Target, a bacterial nucleotidyltransferase domain-containing protein: MALPKGEIKKELAACLSGEREVRRIVIFGSFVTDPDPHDLDVAVFQDSDEDYLSLALKYRRATRSIARRIPLDIFPVRATGATGAFLSEIARGEVIYER

Starting binder, a 94-residue minibinder: QLKGLSKEDRADVRQMRRRFRRKARELYKELEFIGITAEEASILMKRSGRAVRKLRELRELKKQLKELRKSPDDPMAPYKLMMIMAEVRRVLRQ

Structure prediction before any mutation:
Amino acid sequence: MALPKGEIKKELAACLSGEREVRRIVIFGSFVTDPDPHDLDVAVFQDSDEDYLSLALKYRRATRSIARRIPLDIFPVRATGATGAFLSEIARGEVIYER
Amino acid sequence: QLKGLSKEDRADVRQMRRRFRRKARELYKELEFIGITAEEASILMKRSGRAVRKLRELRELKKQLKELRKSPDDPMAPYKLMMIMAEVRRVLRQ
């Protein structure tokens, strides 16, 4: 049975967009490029003062329902914090939420 | 470090570390394969200066990855791994 990518993207945006600091959510990597991806890479652009681990755990808690269906890697990124090649890789992805 | 986290949060951290180790190992194997294949090609044919420069960059990234793999408890390790992966992809696209 094919992975329901559209449903996953909508659920991911819904799960994370409720956090006030979240400005943009971008999926990238194999989920975007492959018809049958093995995992889901997510960049969460946000503007809080919270440390990296706190943010990673908060977003992980918010998305456990998705993680049960596909391995999920979430990368909190400060709105101005991604550098060079990493920013370019994220830019090749798909924006699923922006405010 | 992990003290003060809930059971569920500690489980999440362990899963994140396990995923980091797996992805880092896979990238390292890919870099080893690329290095072996390039050495075989070099033996059989003339090397281009561009190919030599790419290989040097990939070897440097492999060194960085080897160092990162020594620190799986670093909360930033998954982010740092993604930075290295992005650099590898940039080099391979050139």

The site on the target combines a hydrophobic surface (Phe28, Tyr52, Leu53, Leu57, Phe75, Ala85, Phe86), acidic residues (Asp39, Asp41, Asp73, Glu89) and basic ones (Arg60, Arg61, Arg64). The binder meets it mainly through helices 1 and 4. All structures and binding effects here are computed predictions, not measurements.

Each round alters the parent, the best design so far. Residues belong to the binder unless marked as the target's.

## Round 1

Does Leu5Gly/Glu8Asp/Ala86Ile/Arg89Lys push affinity up or down? Leu5 touches target Leu57, Ala86 touches target Ala85 and Phe86, and Glu8 and Arg89 form salt bridges with target Arg64 and Glu89, respectively.

Result: Sharply down, by prediction. Lys89 keeps its bridge, but Gly5 and Asp8 largely let go. Ile86 reaches target Glu89 while Glu87 and Arg90 leave target Ala85, so its bulk may displace helix 4.

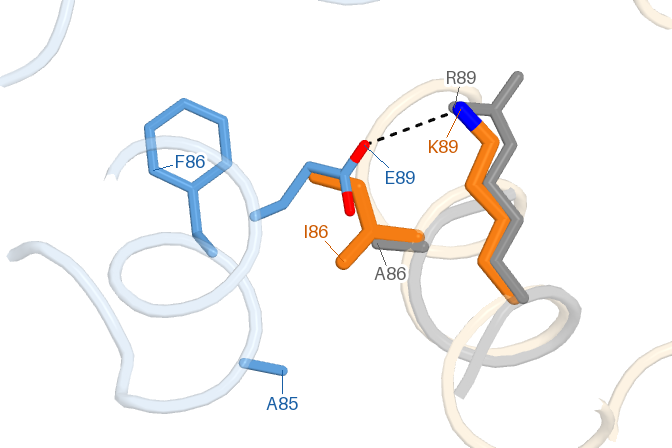
Ala86Ile/Arg89Lys beside target Ala85, Phe86 and Glu89, with old side chains gray, new ones orange and target residues blue. Only one of the repeated predictions is pictured each time, with dashes for its possible hydrogen bonds; the text goes by what most predictions agree on, which may be fewer bonds.

## Round 2

Is Asp9Met/Arg89Thr worth making? Asp9 rests on target Leu57 and pairs with target Arg61; Arg89 pairs with target Glu89.

Result: Probably not; binding is predicted to fall. Met9 still meets target Leu57, but neither new side chain is charged. Both salt bridges vanish, and either loss could matter.

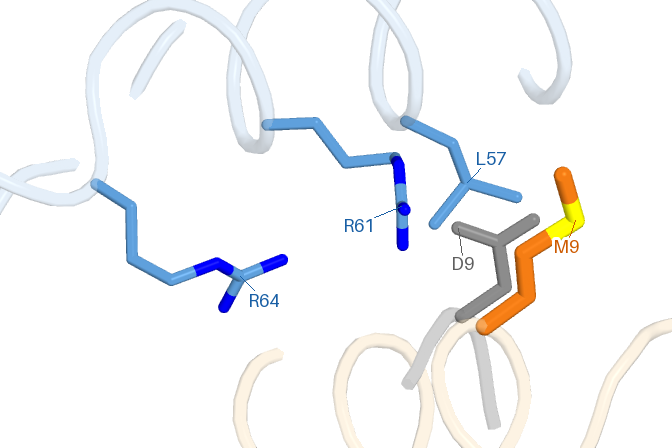
Asp9Met beside target Leu57, Arg61 and Arg64.

## Round 3

How would a version with Gln15Arg/Pro78Asn/Ala86Pro/Arg93Asp compare? Gln15 hydrogen-bonds to target Arg60, Pro78 grazes target Phe75, Ala86 meets target Ala85 and Phe86, and Arg93 pairs with target Glu89.

Result: Much lower predicted affinity. Asn78 gains a hydrogen bond to target Asp73, but Arg15 and Asp93 lose their polar links. Pro86 leaves target Phe86 and, lacking a backbone NH, may distort the helix.

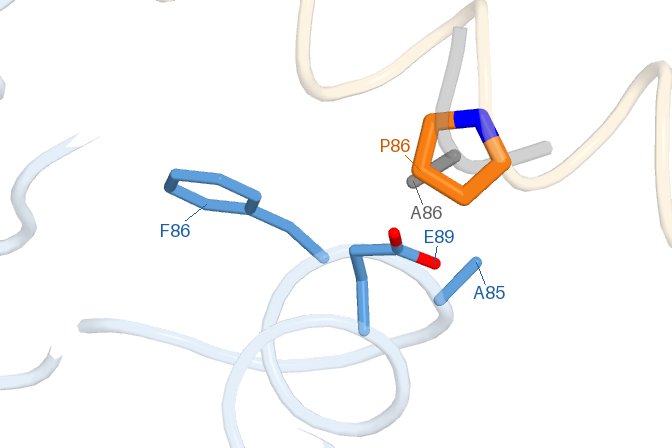
Ala86Pro beside target Ala85, Phe86 and Glu89.

## Round 4

Which way does Arg19Val/Arg89Asn move affinity? Arg19 bridges target Asp39 and Asp73 and lies against target Pro71; Arg89 pairs with target Glu89.

Result: Far down, in the prediction. Val19 only brushes target Asp73, and Asn89 hardly reaches target Glu89. The paired aspartates probably need a long, positive partner, though the two changes are not separated.

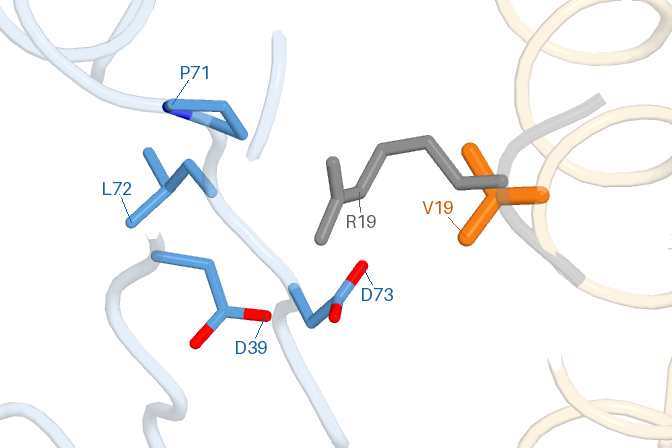
Arg19Val beside target Asp39, Pro71, Leu72 and Asp73.

## Round 5

Is Tyr79Leu/Met82Arg worthwhile? Tyr79 touches target Tyr52 and Phe86, and Met82 lies among target Phe28, Phe75 and Phe86.

Result: Probably, yes; a gain in binding is predicted, and this becomes the parent. Leu79 adds target Phe75 to its partners. Arg82 keeps the aromatic contacts and forms salt bridges with target Asp41 and Glu89, while Arg93 loses its bridge. Leucine may fit the rings better, and arginine's hydrocarbon stem and charged tip may suit the mixed pocket; neither earns the credit alone.

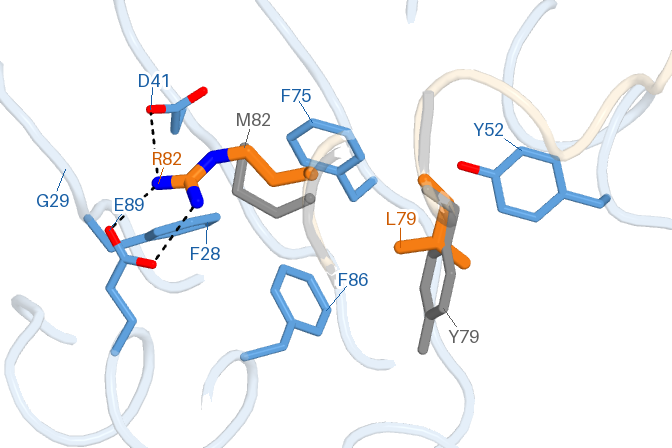
Tyr79Leu/Met82Arg amid target Phe28, Asp41, Tyr52, Phe75, Phe86 and Glu89.

## Round 6

Imagine the parent with Met16Ile/Arg19Gln/Arg82Lys/Arg89Tyr: how does it compare? Met16 touches target Arg60. Arg19 bridges target Asp39 and Asp73, Arg82 target Asp41 and Glu89, and Arg89 target Glu89.

Result: Far lower computed affinity. Ile16 keeps its contact and Lys82 its ring packing and bridge to target Asp41, but the other bridges named disappear. Leaving several acids with fewer partners is a likely cause.

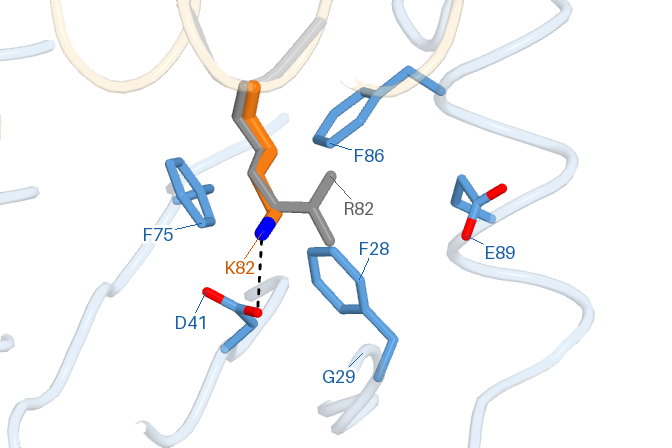
Arg82Lys beside target Phe28, Asp41, Phe75, Phe86 and Glu89.

## Round 7

Does Glu8Arg/Arg19Glu/Arg82Phe/Ala86Gly raise or lower affinity? Glu8 pairs with target Arg64, Arg19 and Arg82 with the target's acids, and Ala86 sits on target Ala85 and Phe86.

Result: A steep drop is predicted. Arg8 faces a like charge, and Glu19 abandons the aspartates for target Arg60. Phe82 packs without salt bridges, and Gly86 scarcely touches anything. Charge mismatch and lost packing probably both contribute.

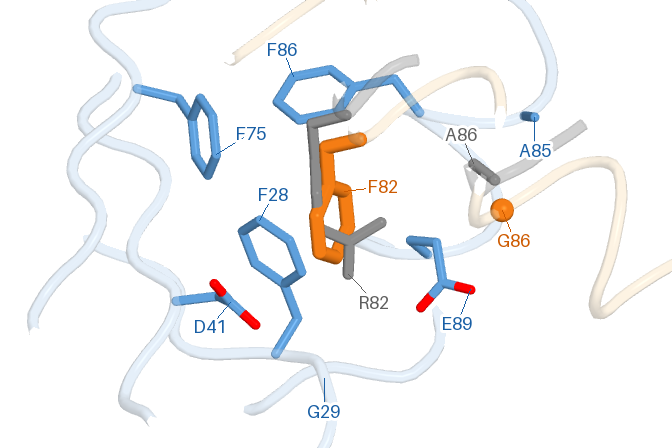
Arg82Phe/Ala86Gly beside target Phe28, Asp41, Phe75, Ala85, Phe86 and Glu89.

## Round 8

Does Lys62Gln/Met76Lys pay off? Lys62 has no lasting target contact, and Met76 leans on target Tyr52.

Result: Not for binding; little change is expected, so the parent stays. Gln62 remains uninvolved. Lys76 still leans on the tyrosine, which may need only some side chain surface to rest against.

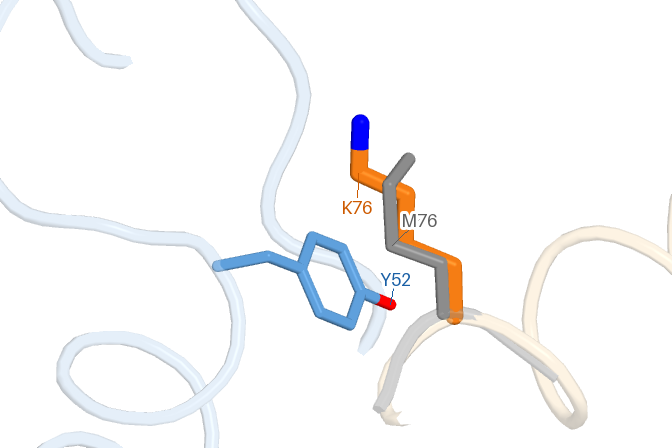
Met76Lys beside target Tyr52.

## Round 9

What would Asp12Phe/Met76Leu/Leu79Lys/Glu87Ser do? Asp12 bridges target Arg60 and Arg64, Met76 touches target Tyr52, Leu79 touches target Tyr52, Phe75 and Phe86, and Glu87 hydrogen-bonds to target Ala85's backbone.

Result: Much lower predicted affinity, with no reliable placement on the target, so new contacts cannot be read. Plausibly, Phe12 removes a needed charge while Lys79 forces one among aromatic rings.

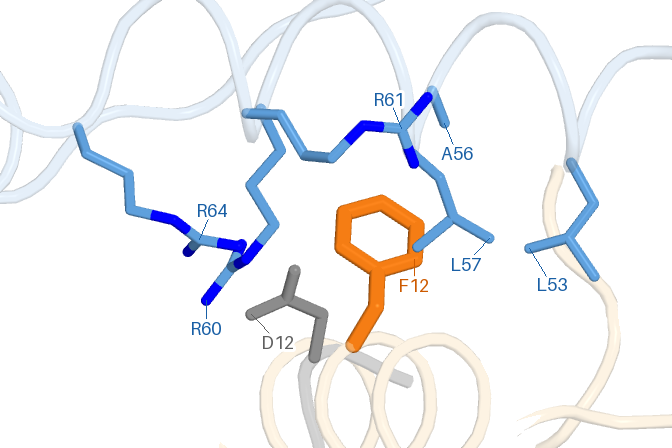
Asp12Phe, overlaid on the parent's pose, near target Leu57, Arg60, Arg61 and Arg64.

## Round 10

Up or down with Thr37Val/Glu87Asp/Arg90Phe/Val91Ile? Glu87 and Arg90 touch target Ala85, the former also bonding to its backbone; Thr37 and Val91 make no steady contact.

Result: Neither, by prediction. Phe90 keeps the packing, while the shorter Asp87 loses the hydrogen bond, suggesting that this bond is dispensable.

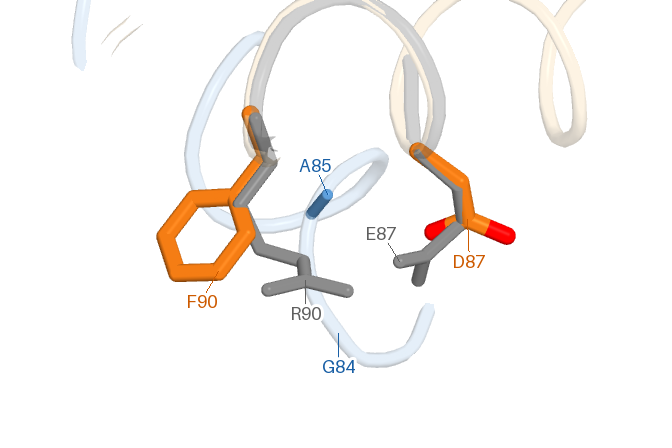
Glu87Asp/Arg90Phe beside target Gly84 and Ala85.

## Round 11

Is Gln15Leu/Glu30Ala/Ile36Pro/Arg47Gly worth trying? Gln15 hydrogen-bonds to target Arg60, and the other three have no regular target partner.

Result: Probably, yes; stronger binding is predicted, making this the new parent. Leu15 merely grazes target Arg60 and the others stay uninvolved, so contacts do not explain the gain. Proline and glycine might suit the binder's loops, but that is conjecture.

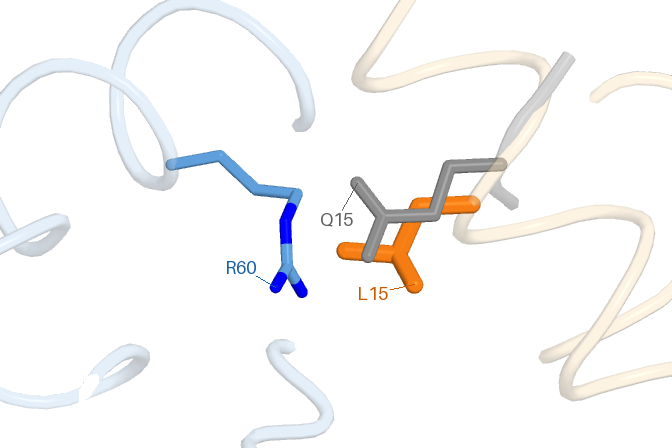
Gln15Leu beside target Arg60.

## Round 12

How would the parent fare with Glu8Asp/Ser42Val? Glu8 now just brushes target Arg64, and Ser42 has no stable contact.

Result: Comparable predicted affinity. Asp8 forms a salt bridge with target Arg64, perhaps adding little because Asp12 already pairs with that arginine.

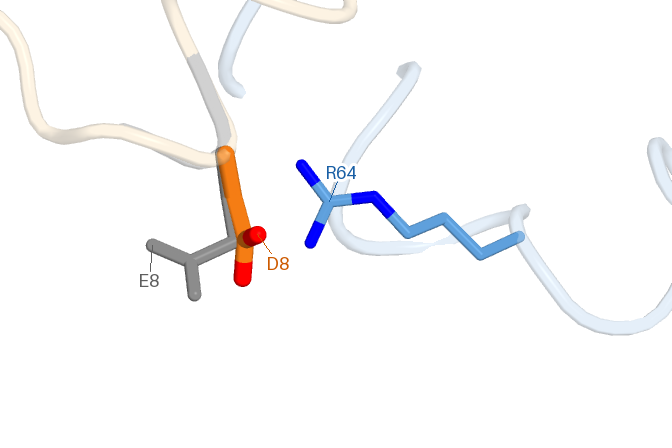
Glu8Asp beside target Arg64.

## Round 13

Which direction does Leu15Met/Arg19Glu/Lys23Tyr/Glu87Met take affinity? Arg19 and Lys23 both bridge target Asp39 and Asp73, Leu15 grazes target Arg60, and Glu87 bonds to target Ala85.

Result: Steeply down, by prediction, and the binder finds no dependable pose. Removing both positive charges and setting a glutamate opposite the aspartates is the likeliest cause.

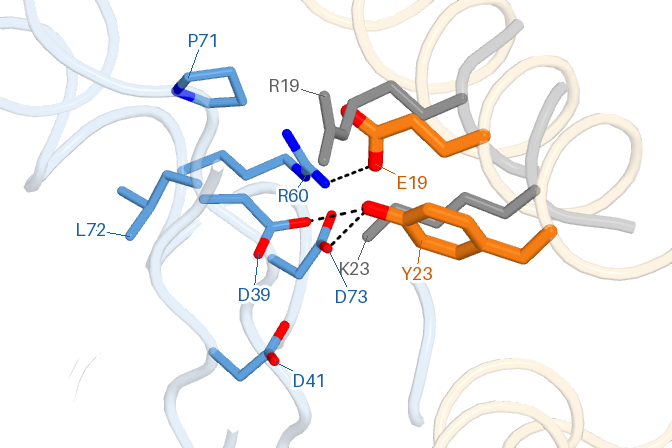
Arg19Glu/Lys23Tyr near target Asp39, Asp41, Arg60 and Asp73.

## Round 14

Is there a case for Arg21Ile/Leu92Ala? Neither original residue touches the target consistently.

Result: Not for binding; no real change is expected. Both replacements also stay out of the interface, which probably explains the indifference.

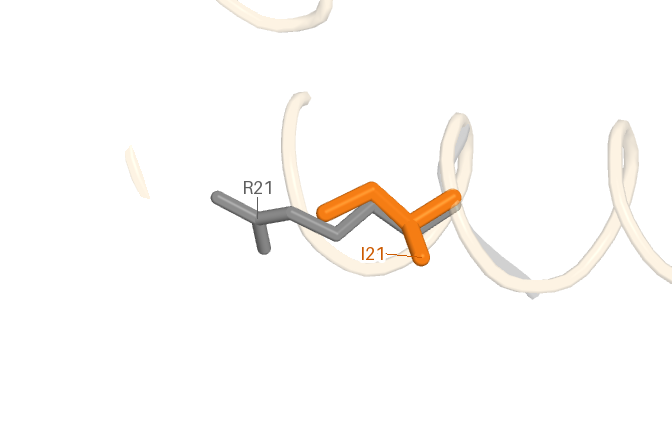
Arg21Ile, with no target residue near enough to draw.

## Round 15

How does a version with Asp9Glu/Leu15Tyr/Pro75Ile/Arg82Tyr compare? Asp9 meets target Leu57 and Arg61, Leu15 grazes target Arg60, Pro75 touches target Leu53, and Arg82 contacts the target's phenylalanines, Asp41 and Glu89.

Result: Lower predicted affinity, despite new contacts. Glu9 keeps both partners, Tyr15 bonds to target Leu72's backbone, and Ile75 adds target Tyr52. Tyr82 packs without salt bridges, and Val13 leaves target Leu57. The bulkier residues may shift the fit.

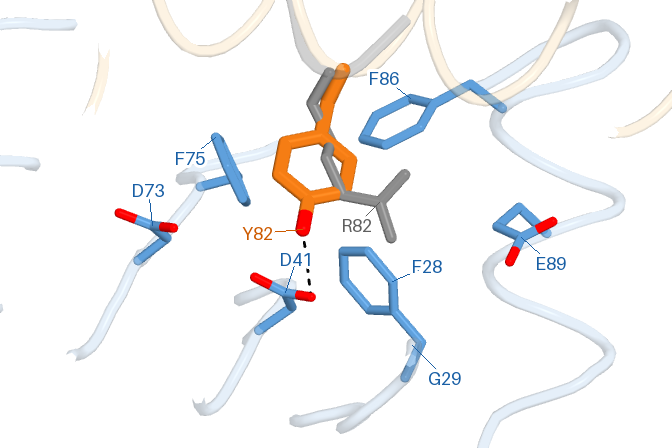
Arg82Tyr beside target Phe28, Asp41, Phe75, Phe86 and Glu89.

## Round 16

Does Pro75Trp/Glu87Tyr send affinity up or down? Pro75 rests on target Leu53, and Glu87 touches and hydrogen-bonds to target Ala85.

Result: Down, in the prediction. Both rings keep the packing, but the hydrogen bond goes. Since round 10 tolerates that loss, added bulk or the missing loop proline seems the likelier reason.

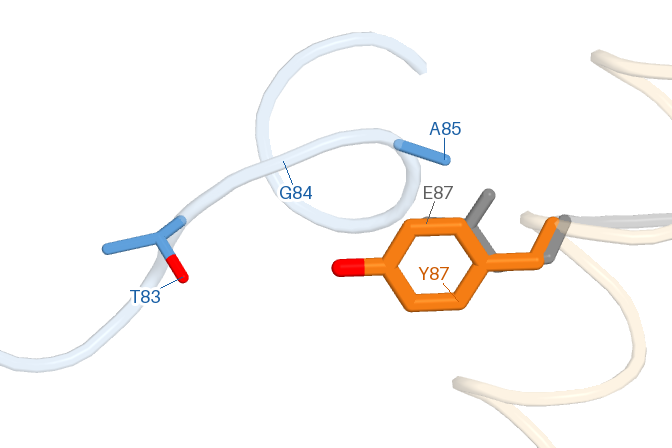
Glu87Tyr beside target Thr83, Gly84 and Ala85.

## Round 17

Is Glu8Asp/Leu15Val worth it? Glu8 and Leu15 only skim target Arg64 and Arg60, respectively.

Result: Not for binding, which is expected to hold steady. Both shorter residues remain marginal. Asp8 makes no salt bridge this time, so the one in round 12 looks fragile.

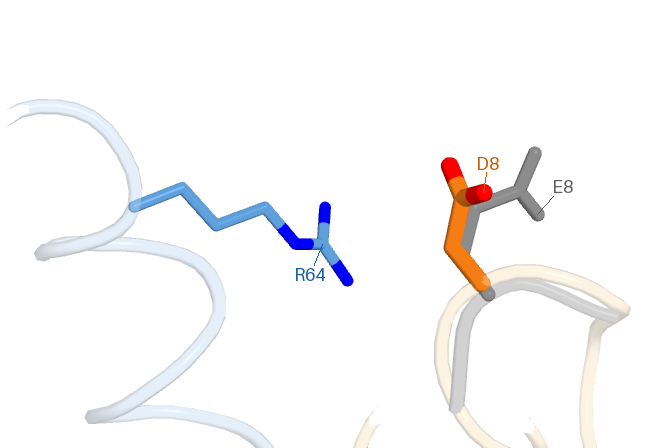
Glu8Asp beside target Arg64.

## Round 18

Suppose the parent carries Glu8Val/Met76His/Arg82Gln/Arg89Ile: how does affinity compare? Glu8 brushes target Arg64, Met76 touches target Tyr52, Arg82 bridges target Asp41 and Glu89 from among the phenylalanines, and Arg89 pairs with target Glu89.

Result: Roughly unchanged, by prediction. Val8 and His76 keep similar contacts, and Gln82 still meets target Phe75 and Phe86. Positions 82 and 89 lose their bridges, but Lys23 picks up target Asp41 and Arg93 picks up target Glu89, which may compensate.

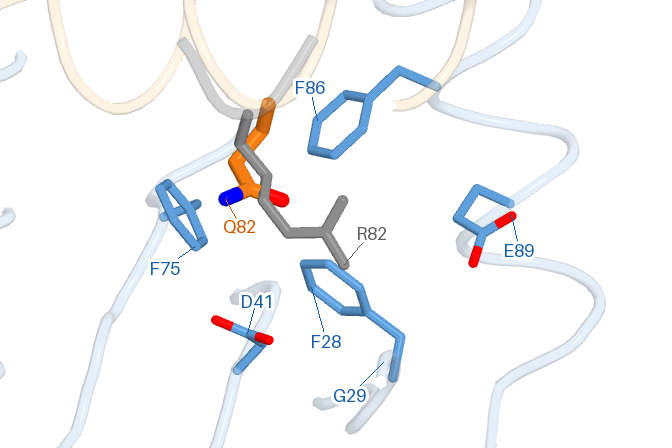
Arg82Gln beside target Phe28, Asp41, Phe75, Phe86 and Glu89.

## What the target wants

The best design comes from round 11. It carries Tyr79Leu/Met82Arg and Gln15Leu/Glu30Ala/Ile36Pro/Arg47Gly, has a confidently modelled interface, and is predicted to bind better than the start.

Final binder: QLKGLSKEDRADVRLMRRRFRRKARELYKALEFIGPTAEEASILMKGSGRAVRKLRELRELKKQLKELRKSPDDPMAPLKLRMIMAEVRRVLRQ

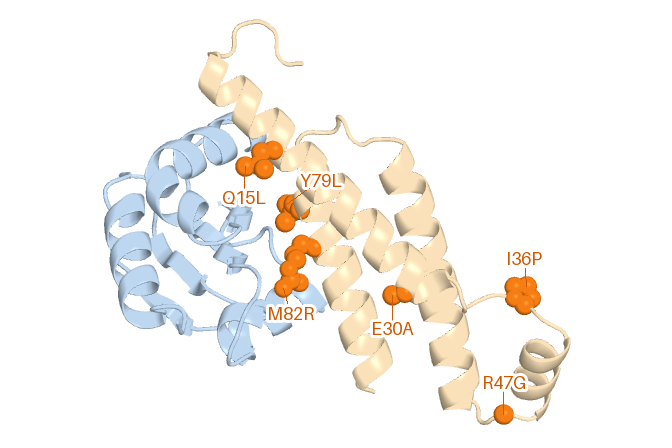
The final complex, target pale blue and binder pale orange, with side chains that differ from the start as orange spheres.

Because changes come in groups, single-position preferences are inferences. On helix 1, the predictions favor matched charges: Asp9 and Asp12 facing the target's arginines, and Arg19 and Lys23 facing target Asp39 and Asp73. Every variant that replaces Arg19 is predicted to bind far worse. Leu5 and Val13 cover target Leu57.

On helix 4, they favor hydrophobic Leu79 and Met83 against the target's aromatic rings, and small Ala86 against target Ala85 and Phe86. Arg82 offers both packing and charge, although glutamine appears tolerable when other basic residues serve target Asp41 and Glu89. Positions 8, 76, 89 and 90 allow some variety.

The predictions argue against reversing charges at the acidic patch, placing a charge at 79, replacing Ala86 or the loop's Pro75, and introducing aromatic bulk at 82 or 87.